# Antibody Fv variants against ribosomal protein uS17

The target was small ribosomal subunit protein uS17 from Syntrophobacter fumaroxidans.

Target sequence: MEEQKSGRKTRVGRVLSNKMDKTVVVVVERLIHHPQYHKFIRRQNKFKAHDAQNACRVGDRVIIEESRPISKDKRWVVVQVLDKAVI

Starting Fv: VH: EVQLVESGGGLVQPGRSLRLSCTASGFTFSKSRMSWVRQAPGKGLEWVAEIDSIEDGFHTEYAESVKGRFTISRDDSKSIVYLQMNSLRTEDTALYYCTRRIIRRVPSSGRYVFLMDVWGKGTTVTVSS VL: DIQMTQSPSSVSASVGDRVTITCRASQSIRNLLNWYQQKPGKAPKLLIYAASSLQSGVPSRFSGSGSGTDFTLTISSLQPEDFASYFCQQGFLSPQTFGGGTKVEME

Folding the sequences together gives this model.
């Protein structure tokens, strides 16, 4: 077994908002290179993610993992904090 | 086969610059996270810099000892990672490894562990007058 | 940053010996600790990830245990090819820092 692949999607992003109970908004930034125009196009996606212990703070860098829908717009779970925000 | 090959090391005087290259093959480079780790003669391993994939915005981080002097970058069209090293000091003398940094799911806990699963053979940088 | 402290810094051992190396983290890293082997003149190689999971191709004489802050790598019966340096690394938070290493030498 050379590499383990999860059957679930993951994203790395930053906590934008933690004002909801057990829910954070995570922004994931992606740069898309357009080879014909030789420039990068910035894409940002926001995800509502479950934070069961209300442990995330705004600015934290986190891993979110795709899950079954927890609510209408919440299909992601915060599984790990990678970098804590500097105050 | 998965390979990382570093080049660009050499002997340089303090204050000078050097650019290291790492050529990757055998895997989807554009989806991979890459790092540089160095090892001073007779010493342990020290993480230097990392760069995420384009899906994570090419996010970079640096060790405090090199911040402001070193720049990590990548060219996904060529499958190359670079380390631009400016204002070199004698304490930067080391064997520099290019590594693939992955996030591996731990099935028993559902958590993710960062690790370096592929290493190059390294390229030697000697900074001395 | 999470500091990783390895002990001992070196150990002299003979083929067939049981060798135990310890690693301590300055804060809890759950079970997210990795072990690497580095033979002289070679690049490091992943042995164990997440405290106790063996990387593919690693012999079963290698085992790992621990959680929280205290971790152990054990070689149940040392083989000639196991004389090398061993490094732990926390895989929990950036930067993923390494321990200082343990050199296993022939007695």
């Amino acid at each position: 077994m050379e590499e383990q692949k999860s059957g679930r999607k993951t994203r790395v992003g930053r906590v934008l908002s933690n004002k909801m109970d057990k829910t954070v908004v995570v922004v994931v930034e992606r740069l898309i290179h357009h080879p014909q125009y030789h420039k990068f196009i910035r894409r940002q996606n926001k995800f509502k993610a479950h934070d069961a212990q209300n442990a995330c703070r705004v600015g934290d860098r986190v891993i979110i993992e795709e899950s079954r829908p927890i609510s209408k717009d919440k299909r992601w779970v915060v599984v790990q904090v990678l970098d804590k925000a500097v105050i | 086969e998965v390979q990382l090959v570093e080049s660009g090391g050499g002997l340089v005087q303090p204050g000078r610059s050097l650019r290291l290259s790492c050529t990757a093959s055998g895997f989807t480079f554009s989806k991979s996270r890459m790092s540089w780790v160095r090892q001073a003669p007779g010493k342990g391993l020290e993480w230097v810099a990392e760069i995420d994939s384009i899906e994570d915005g090419f996010h970079t981080e640096y060790a405090e000892s090199v911040k402001g002097r070193f720049t990590i970058s990548r060219d996904d069209s060529k499958s190359i990672v670079y380390l631009q090293m400016n204002s070199l000091r004698t304490e930067d003398t080391a064997l520099y490894y290019c590594t693939r940094r992955i996030i591996r799911r731990v099935p028993s806990s559902g958590r993710y562990v960062f690790l370096m699963d592929v290493w190059g053979k390294g390229t030697t940088v000697t900074v001395s007058s | 940053d999470i500091q990783m402290t390895q002990s001992p810094s070196s150990v002299s051992a003979s083929v067939g010996d049981r060798v135990t190396i310890t690693c301590r983290a300055s804060q809890s890293i759950r079970n997210l600790l990795n072990w690497y082997q580095q033979k002289p003149g070679k690049a490091p190689k992943l042995l164990i990830y997440a405290a106790s999971s063996l990387q593919s191709g690693v012999p079963s004489r290698f085992s790992g245990s621990g959680s929280g802050t205290d971790f152990t790598l054990t070689i149940s019966s040392l083989q000639p090819e196991d004389f090398a340096s061993y490094f732990c690394q926390q895989g929990f938070l950036s930067p993923q820092t390494f321990g200082g290493g343990t050199k296993v030498e022939m007695e």

All structures, and all gains, losses and ties described here, were computational estimates rather than measurements.

## CDR-H2, CDR-H3 and the edge of CDR-L3

Round 1 put alanine in place of H:Gly57 (H: and L: mark the binder's heavy and light chains, each numbered sequentially). This CDR-H2 glycine shared a backbone hydrogen bond with target Glu29. The variant ranked level with the start and was not kept. It could not be placed reliably on the target, so the methyl group's contacts were unknown.

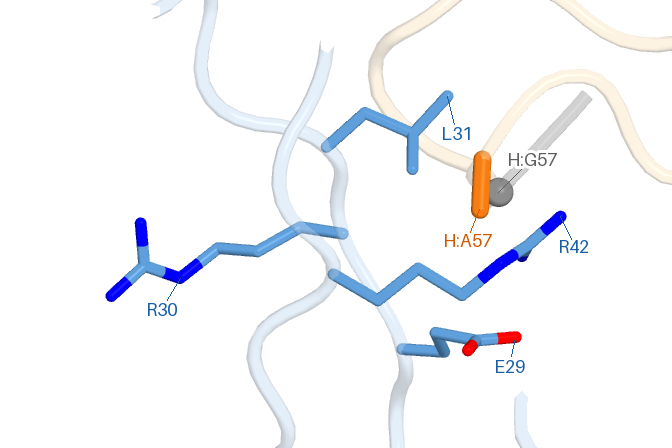
Alanine in place of H:Gly57 near target Glu29, Arg30, Leu31 and Arg42, with the old residue gray, the new one orange and the target blue. The close-ups each come from a single predicted structure, whose polar contacts are dashed; the text follows the consensus of the predictions, so the two can differ.

Round 2 tried phenylalanine in place of H:Ile103, a CDR-H3 residue resting on target Ile63. The score was essentially unchanged, and the mutation was set aside. The ring reached target Gln80 and Leu82 as well as Ile63, but the pose shifted and H:Gly57 lost its backbone bond. Extra packing may have been offset by losses elsewhere.

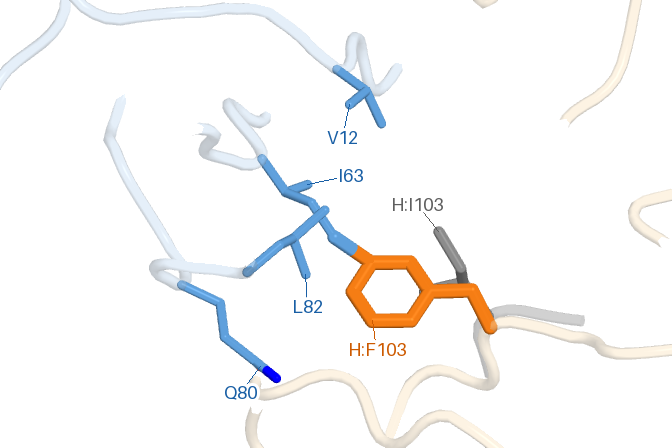
Phenylalanine in place of H:Ile103, with target Val12, Ile63, Gln80 and Leu82.

Round 3 combined methionine in place of H:Ile54, aspartate in place of H:His59 and asparagine in place of H:Arg104. In CDR-H2, the isoleucine had a backbone bond to target Leu31 and lay against Leu31, Ile32 and Phe40, while the histidine touched target Arg61. The CDR-H3 arginine only grazed target Glu3. The combination ranked worse and was dropped. No dependable pose emerged, and no single mutation could be blamed.

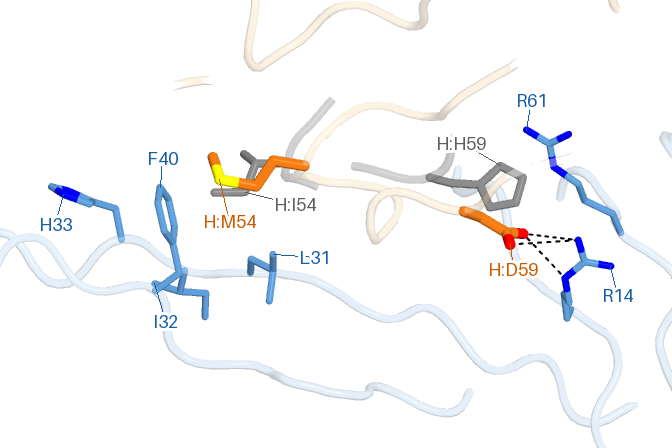
Methionine in place of H:Ile54 and aspartate in place of H:His59, with target Leu31, Ile32, Phe40 and Arg61.

Round 4 placed leucine in place of L:Pro95, a CDR-L3 residue with no consistent target contact. The result was a predicted loss, so proline stayed. The modelled pose was too uncertain to explain this, though proline's rigid backbone might have helped position its neighbors against target Leu82.

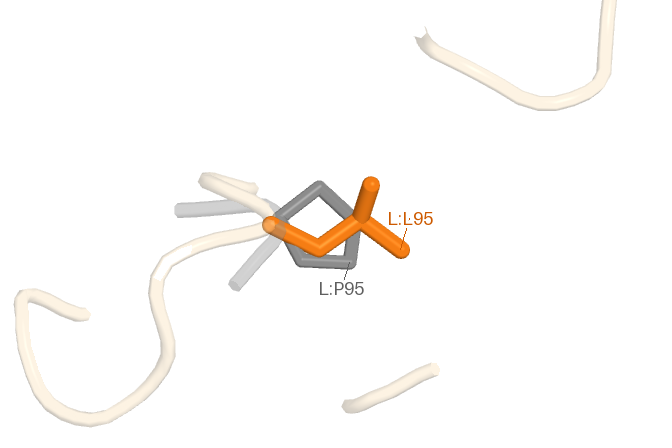
Leucine in place of L:Pro95, with no target residue near enough to draw.

Round 5 joined alanine in place of H:Gly57, leucine in place of H:Ile102 and phenylalanine in place of H:Ile103. The glycine had bonded to the backbone of target Glu29, H:Ile102 had no lasting partner, and H:Ile103 touched target Ile63. This variant ranked better and became the best design so far. H:Ala57 lay against target Glu29 and Leu31, H:Leu102 met target Glu2, and H:Phe103 spanned target Ile63 and Leu82. Broader packing plausibly helped. The alanine and phenylalanine had each been neutral alone, so the gain could have come from the leucine or from the combination.

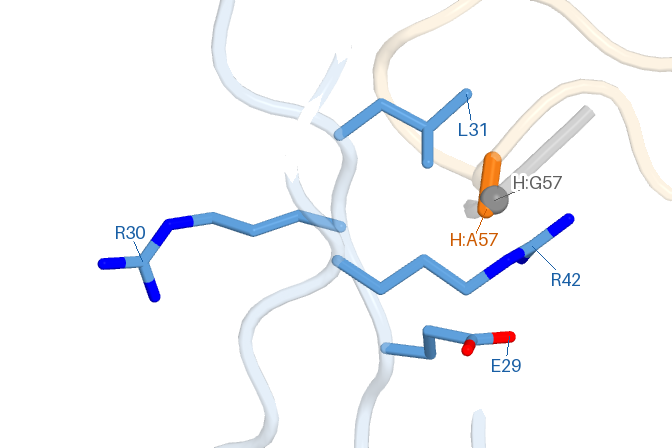
Alanine in place of H:Gly57, with target Glu29, Arg30, Leu31 and Arg42.

## Heavy-chain side chains on the target's strands

Round 6 introduced threonine in place of H:Tyr112 in CDR-H3. The tyrosine covered target Thr10, Glu65 and Val79, hydrogen-bonded to Glu65 and used its backbone to bond to Gln80. A large predicted loss followed, and tyrosine was retained. No trustworthy pose was obtained, but a short, β-branched side chain may have been unable to reach across these strands.

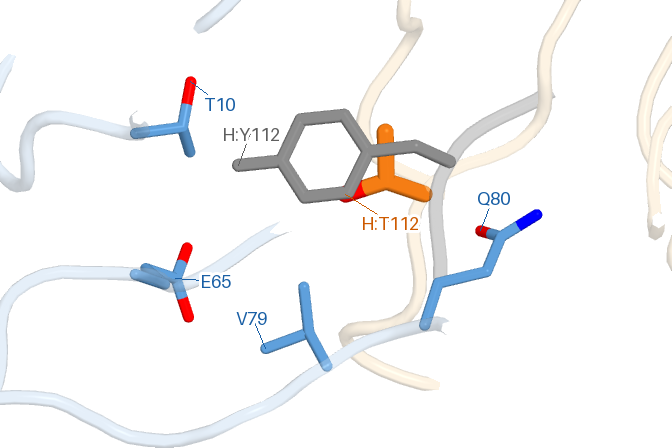
Threonine in place of H:Tyr112, with target Thr10, Glu65, Val79 and Gln80.

Round 7 tested proline in place of H:Ile54, which at this stage rested on target Leu31 and Phe40. The two designs ranked about equally, so isoleucine stayed. Proline kept the Phe40 contact and made a backbone bond with Leu31. H:Glu55 gained a salt bridge to target Arg11 while H:Arg105 lost one to target Glu65, a trade that may have evened out.

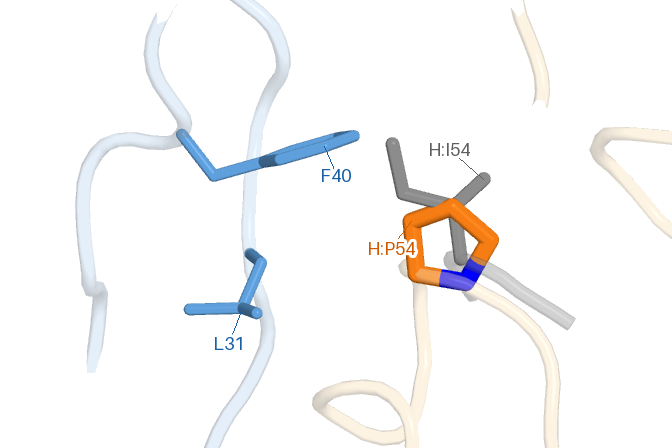
Proline in place of H:Ile54, with target Leu31 and Phe40.

Round 8 put tyrosine in place of H:His59, which both touched and hydrogen-bonded to target Arg61. The mutation was neutral by the score and was not carried forward. Tyrosine still leaned on Arg61 but bonded to target Arg14 instead. Either polar ring seemed able to serve beside these arginines.

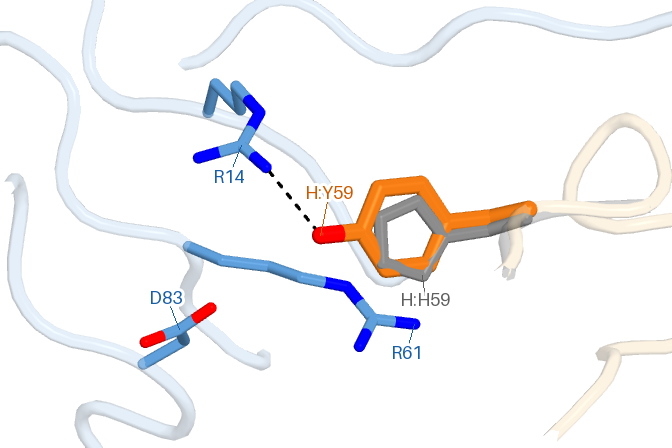
Tyrosine in place of H:His59, with target Arg14, Arg61 and Asp83.

## Around target Gln80 and Leu82

Round 9 tried leucine in place of H:Phe114, a CDR-H3 residue in contact with target Leu82. It was predicted to stabilize the complex greatly, and this variant became the best design so far. Leucine touched the same target residue. Elsewhere, H:Ile54 regained its backbone bond to target Leu31, H:Arg100 met target Met1 and H:Arg105 met target Arg8, while H:His59 lost its hydrogen bond to target Arg61. The local contact did not explain the gain, but the smaller side chain may have let the loops settle more closely.

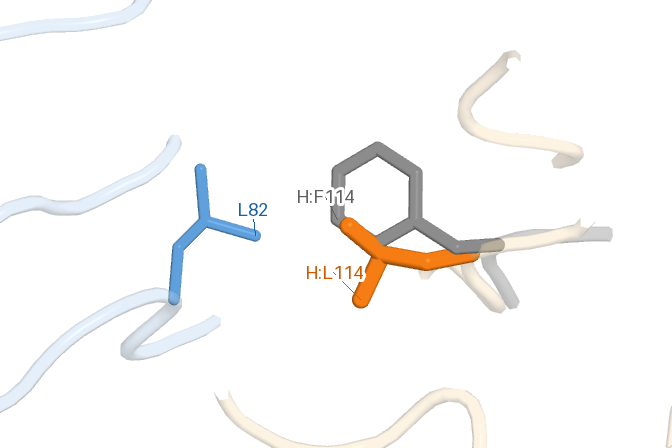
Leucine in place of H:Phe114, with target Leu82.

Round 10 introduced histidine in place of L:Gly91, which brushed target Gln80 from CDR-L3. The variant was far inferior by the score and was discarded. Its pose was unresolved; possibly the ring found no room where there had been no side chain.

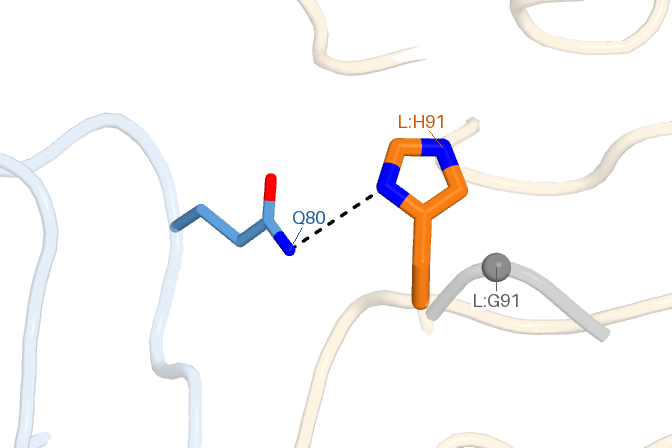
Histidine in place of L:Gly91, with target Gln80.

## CDR-H2 at target Leu31 and Phe40

Round 11 returned to proline in place of H:Ile54, which now had a backbone bond to target Leu31 as well as contacts with Leu31 and Phe40. It ranked slightly worse and was not kept. Proline preserved all of these, so they did not account for the difference. New salt bridges formed elsewhere, but H:Ala57 parted from target Arg30 and H:Arg100 from target Met1, perhaps reflecting a slightly poorer fit.

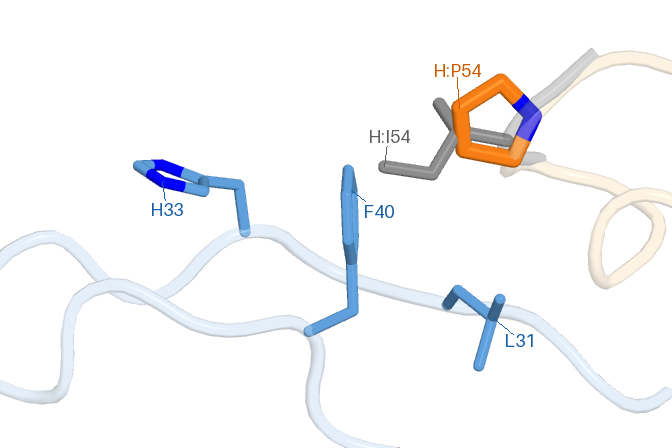
Proline in place of H:Ile54, with target Leu31, His33 and Phe40.

Round 12 combined tyrosine in place of H:Ser32, proline in place of H:Ile54 and alanine in place of H:Phe58. The CDR-H1 serine had no regular partner, whereas the other two both lay against target Leu31 and Phe40. The set was predicted to destabilize the complex severely and was rejected. H:Tyr32 touched and hydrogen-bonded to target Gln4, but H:Pro54 kept only the backbone bond to Leu31, which H:Ala58 scarcely reached. Uncovering this hydrophobic patch was a likely cause. Proline alone had cost little, which pointed to the other mutations or their interplay with it.

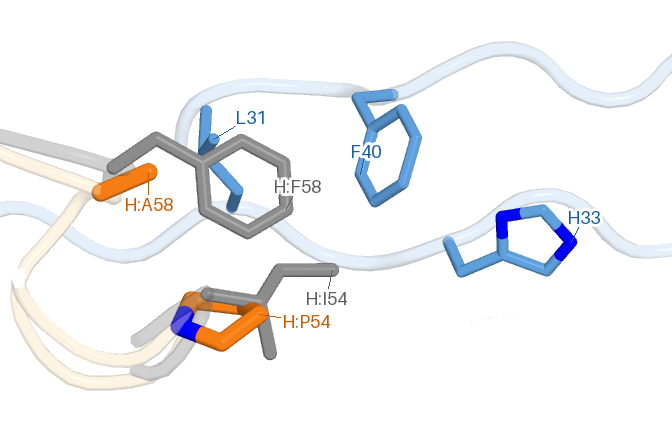
Proline in place of H:Ile54 and alanine in place of H:Phe58, with target Leu31, His33 and Phe40.

## CDR-L3 and CDR-H3 along the strands

Round 13 tested asparagine in place of L:Ser94, which shared a backbone bond with target Leu82 and touched Asp83. A slight predicted gain made this the best design so far. Asparagine kept both contacts and added a hydrogen bond to Asp83, probably because its longer amide side chain reached the carboxylate more easily.

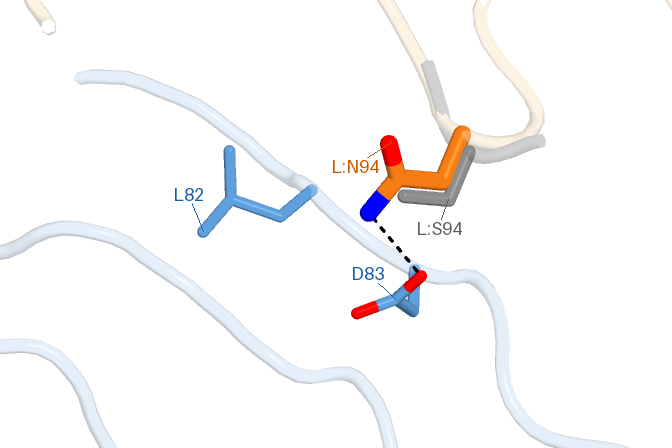
Asparagine in place of L:Ser94, with target Leu82 and Asp83.

Round 14 put glutamine in place of H:Tyr112, whose ring lay over target Thr10, Glu65 and Val79, with a hydrogen bond to Glu65. The ranking hardly moved, and tyrosine stayed. Glutamine touched Thr10 and bonded to the backbone of target Arg8. Although threonine had been tested in an earlier design, the contrast suggested that reach and hydrogen bonding mattered more than aromaticity.

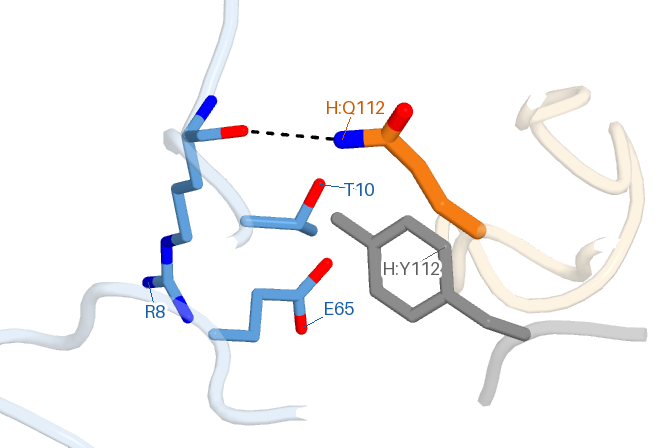
Glutamine in place of H:Tyr112, with the old binder laid onto the new pose beside target Arg8, Thr10 and Glu65.

Round 15 tried methionine in place of H:Phe103, which bridged target Ile63 and Leu82. Neither gain nor loss was predicted, so phenylalanine remained. Methionine reached both residues, suggesting that a flexible hydrophobic chain could cover this patch about as well as a ring.

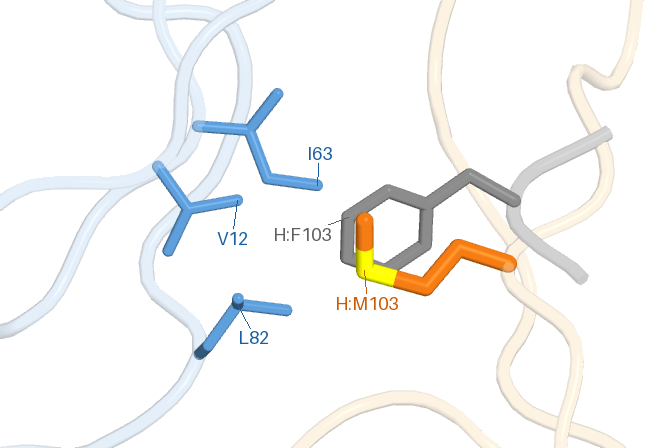
Methionine in place of H:Phe103, with target Val12, Ile63 and Leu82.

## The whole interface

The best design overall came from round 13 and carried H:Ala57, H:Leu102, H:Phe103, H:Leu114 and L:Asn94. It was far superior to the start by the score, and its interface was predicted with moderate confidence.

Final Fv: VH: EVQLVESGGGLVQPGRSLRLSCTASGFTFSKSRMSWVRQAPGKGLEWVAEIDSIEDAFHTEYAESVKGRFTISRDDSKSIVYLQMNSLRTEDTALYYCTRRLFRRVPSSGRYVLLMDVWGKGTTVTVSS VL: DIQMTQSPSSVSASVGDRVTITCRASQSIRNLLNWYQQKPGKAPKLLIYAASSLQSGVPSRFSGSGSGTDFTLTISSLQPEDFASYFCQQGFLNPQTFGGGTKVEME

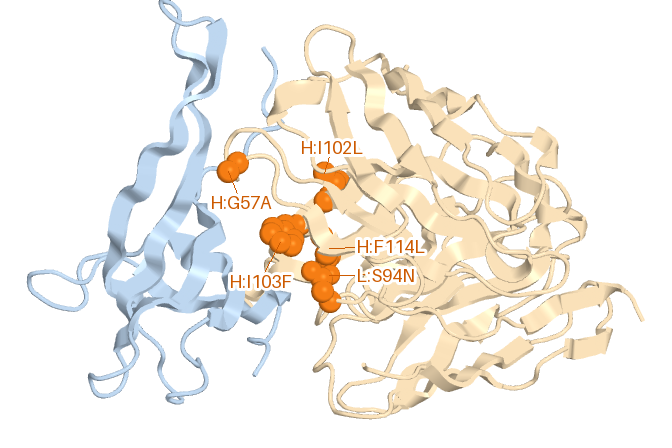
The whole final complex, with the target pale blue, the binder pale orange and side chains that differ from the start as orange spheres.

The predictions favored hydrophobic cover on two target patches. Leu31 and Phe40 were covered by the group of H:Ile54, H:Ala57 and H:Phe58, while Ile63 and Leu82 accepted phenylalanine or methionine at H:103. Leucine was strongly preferred to phenylalanine at H:114, although it was not among the final model's direct contacts.

Around these patches, the favored design used polar side chains. H:Asp52 and H:Arg105 formed salt bridges with target Arg61 and Glu65, respectively, though neither was varied. The predictions supported a polar ring at H:59, a long hydrogen-bonding residue at H:112 and, slightly, asparagine at L:94 beside target Asp83. They argued against threonine at H:112, histidine in place of L:Gly91, leucine in place of L:Pro95, and combinations that stripped the packing from target Leu31 and Phe40.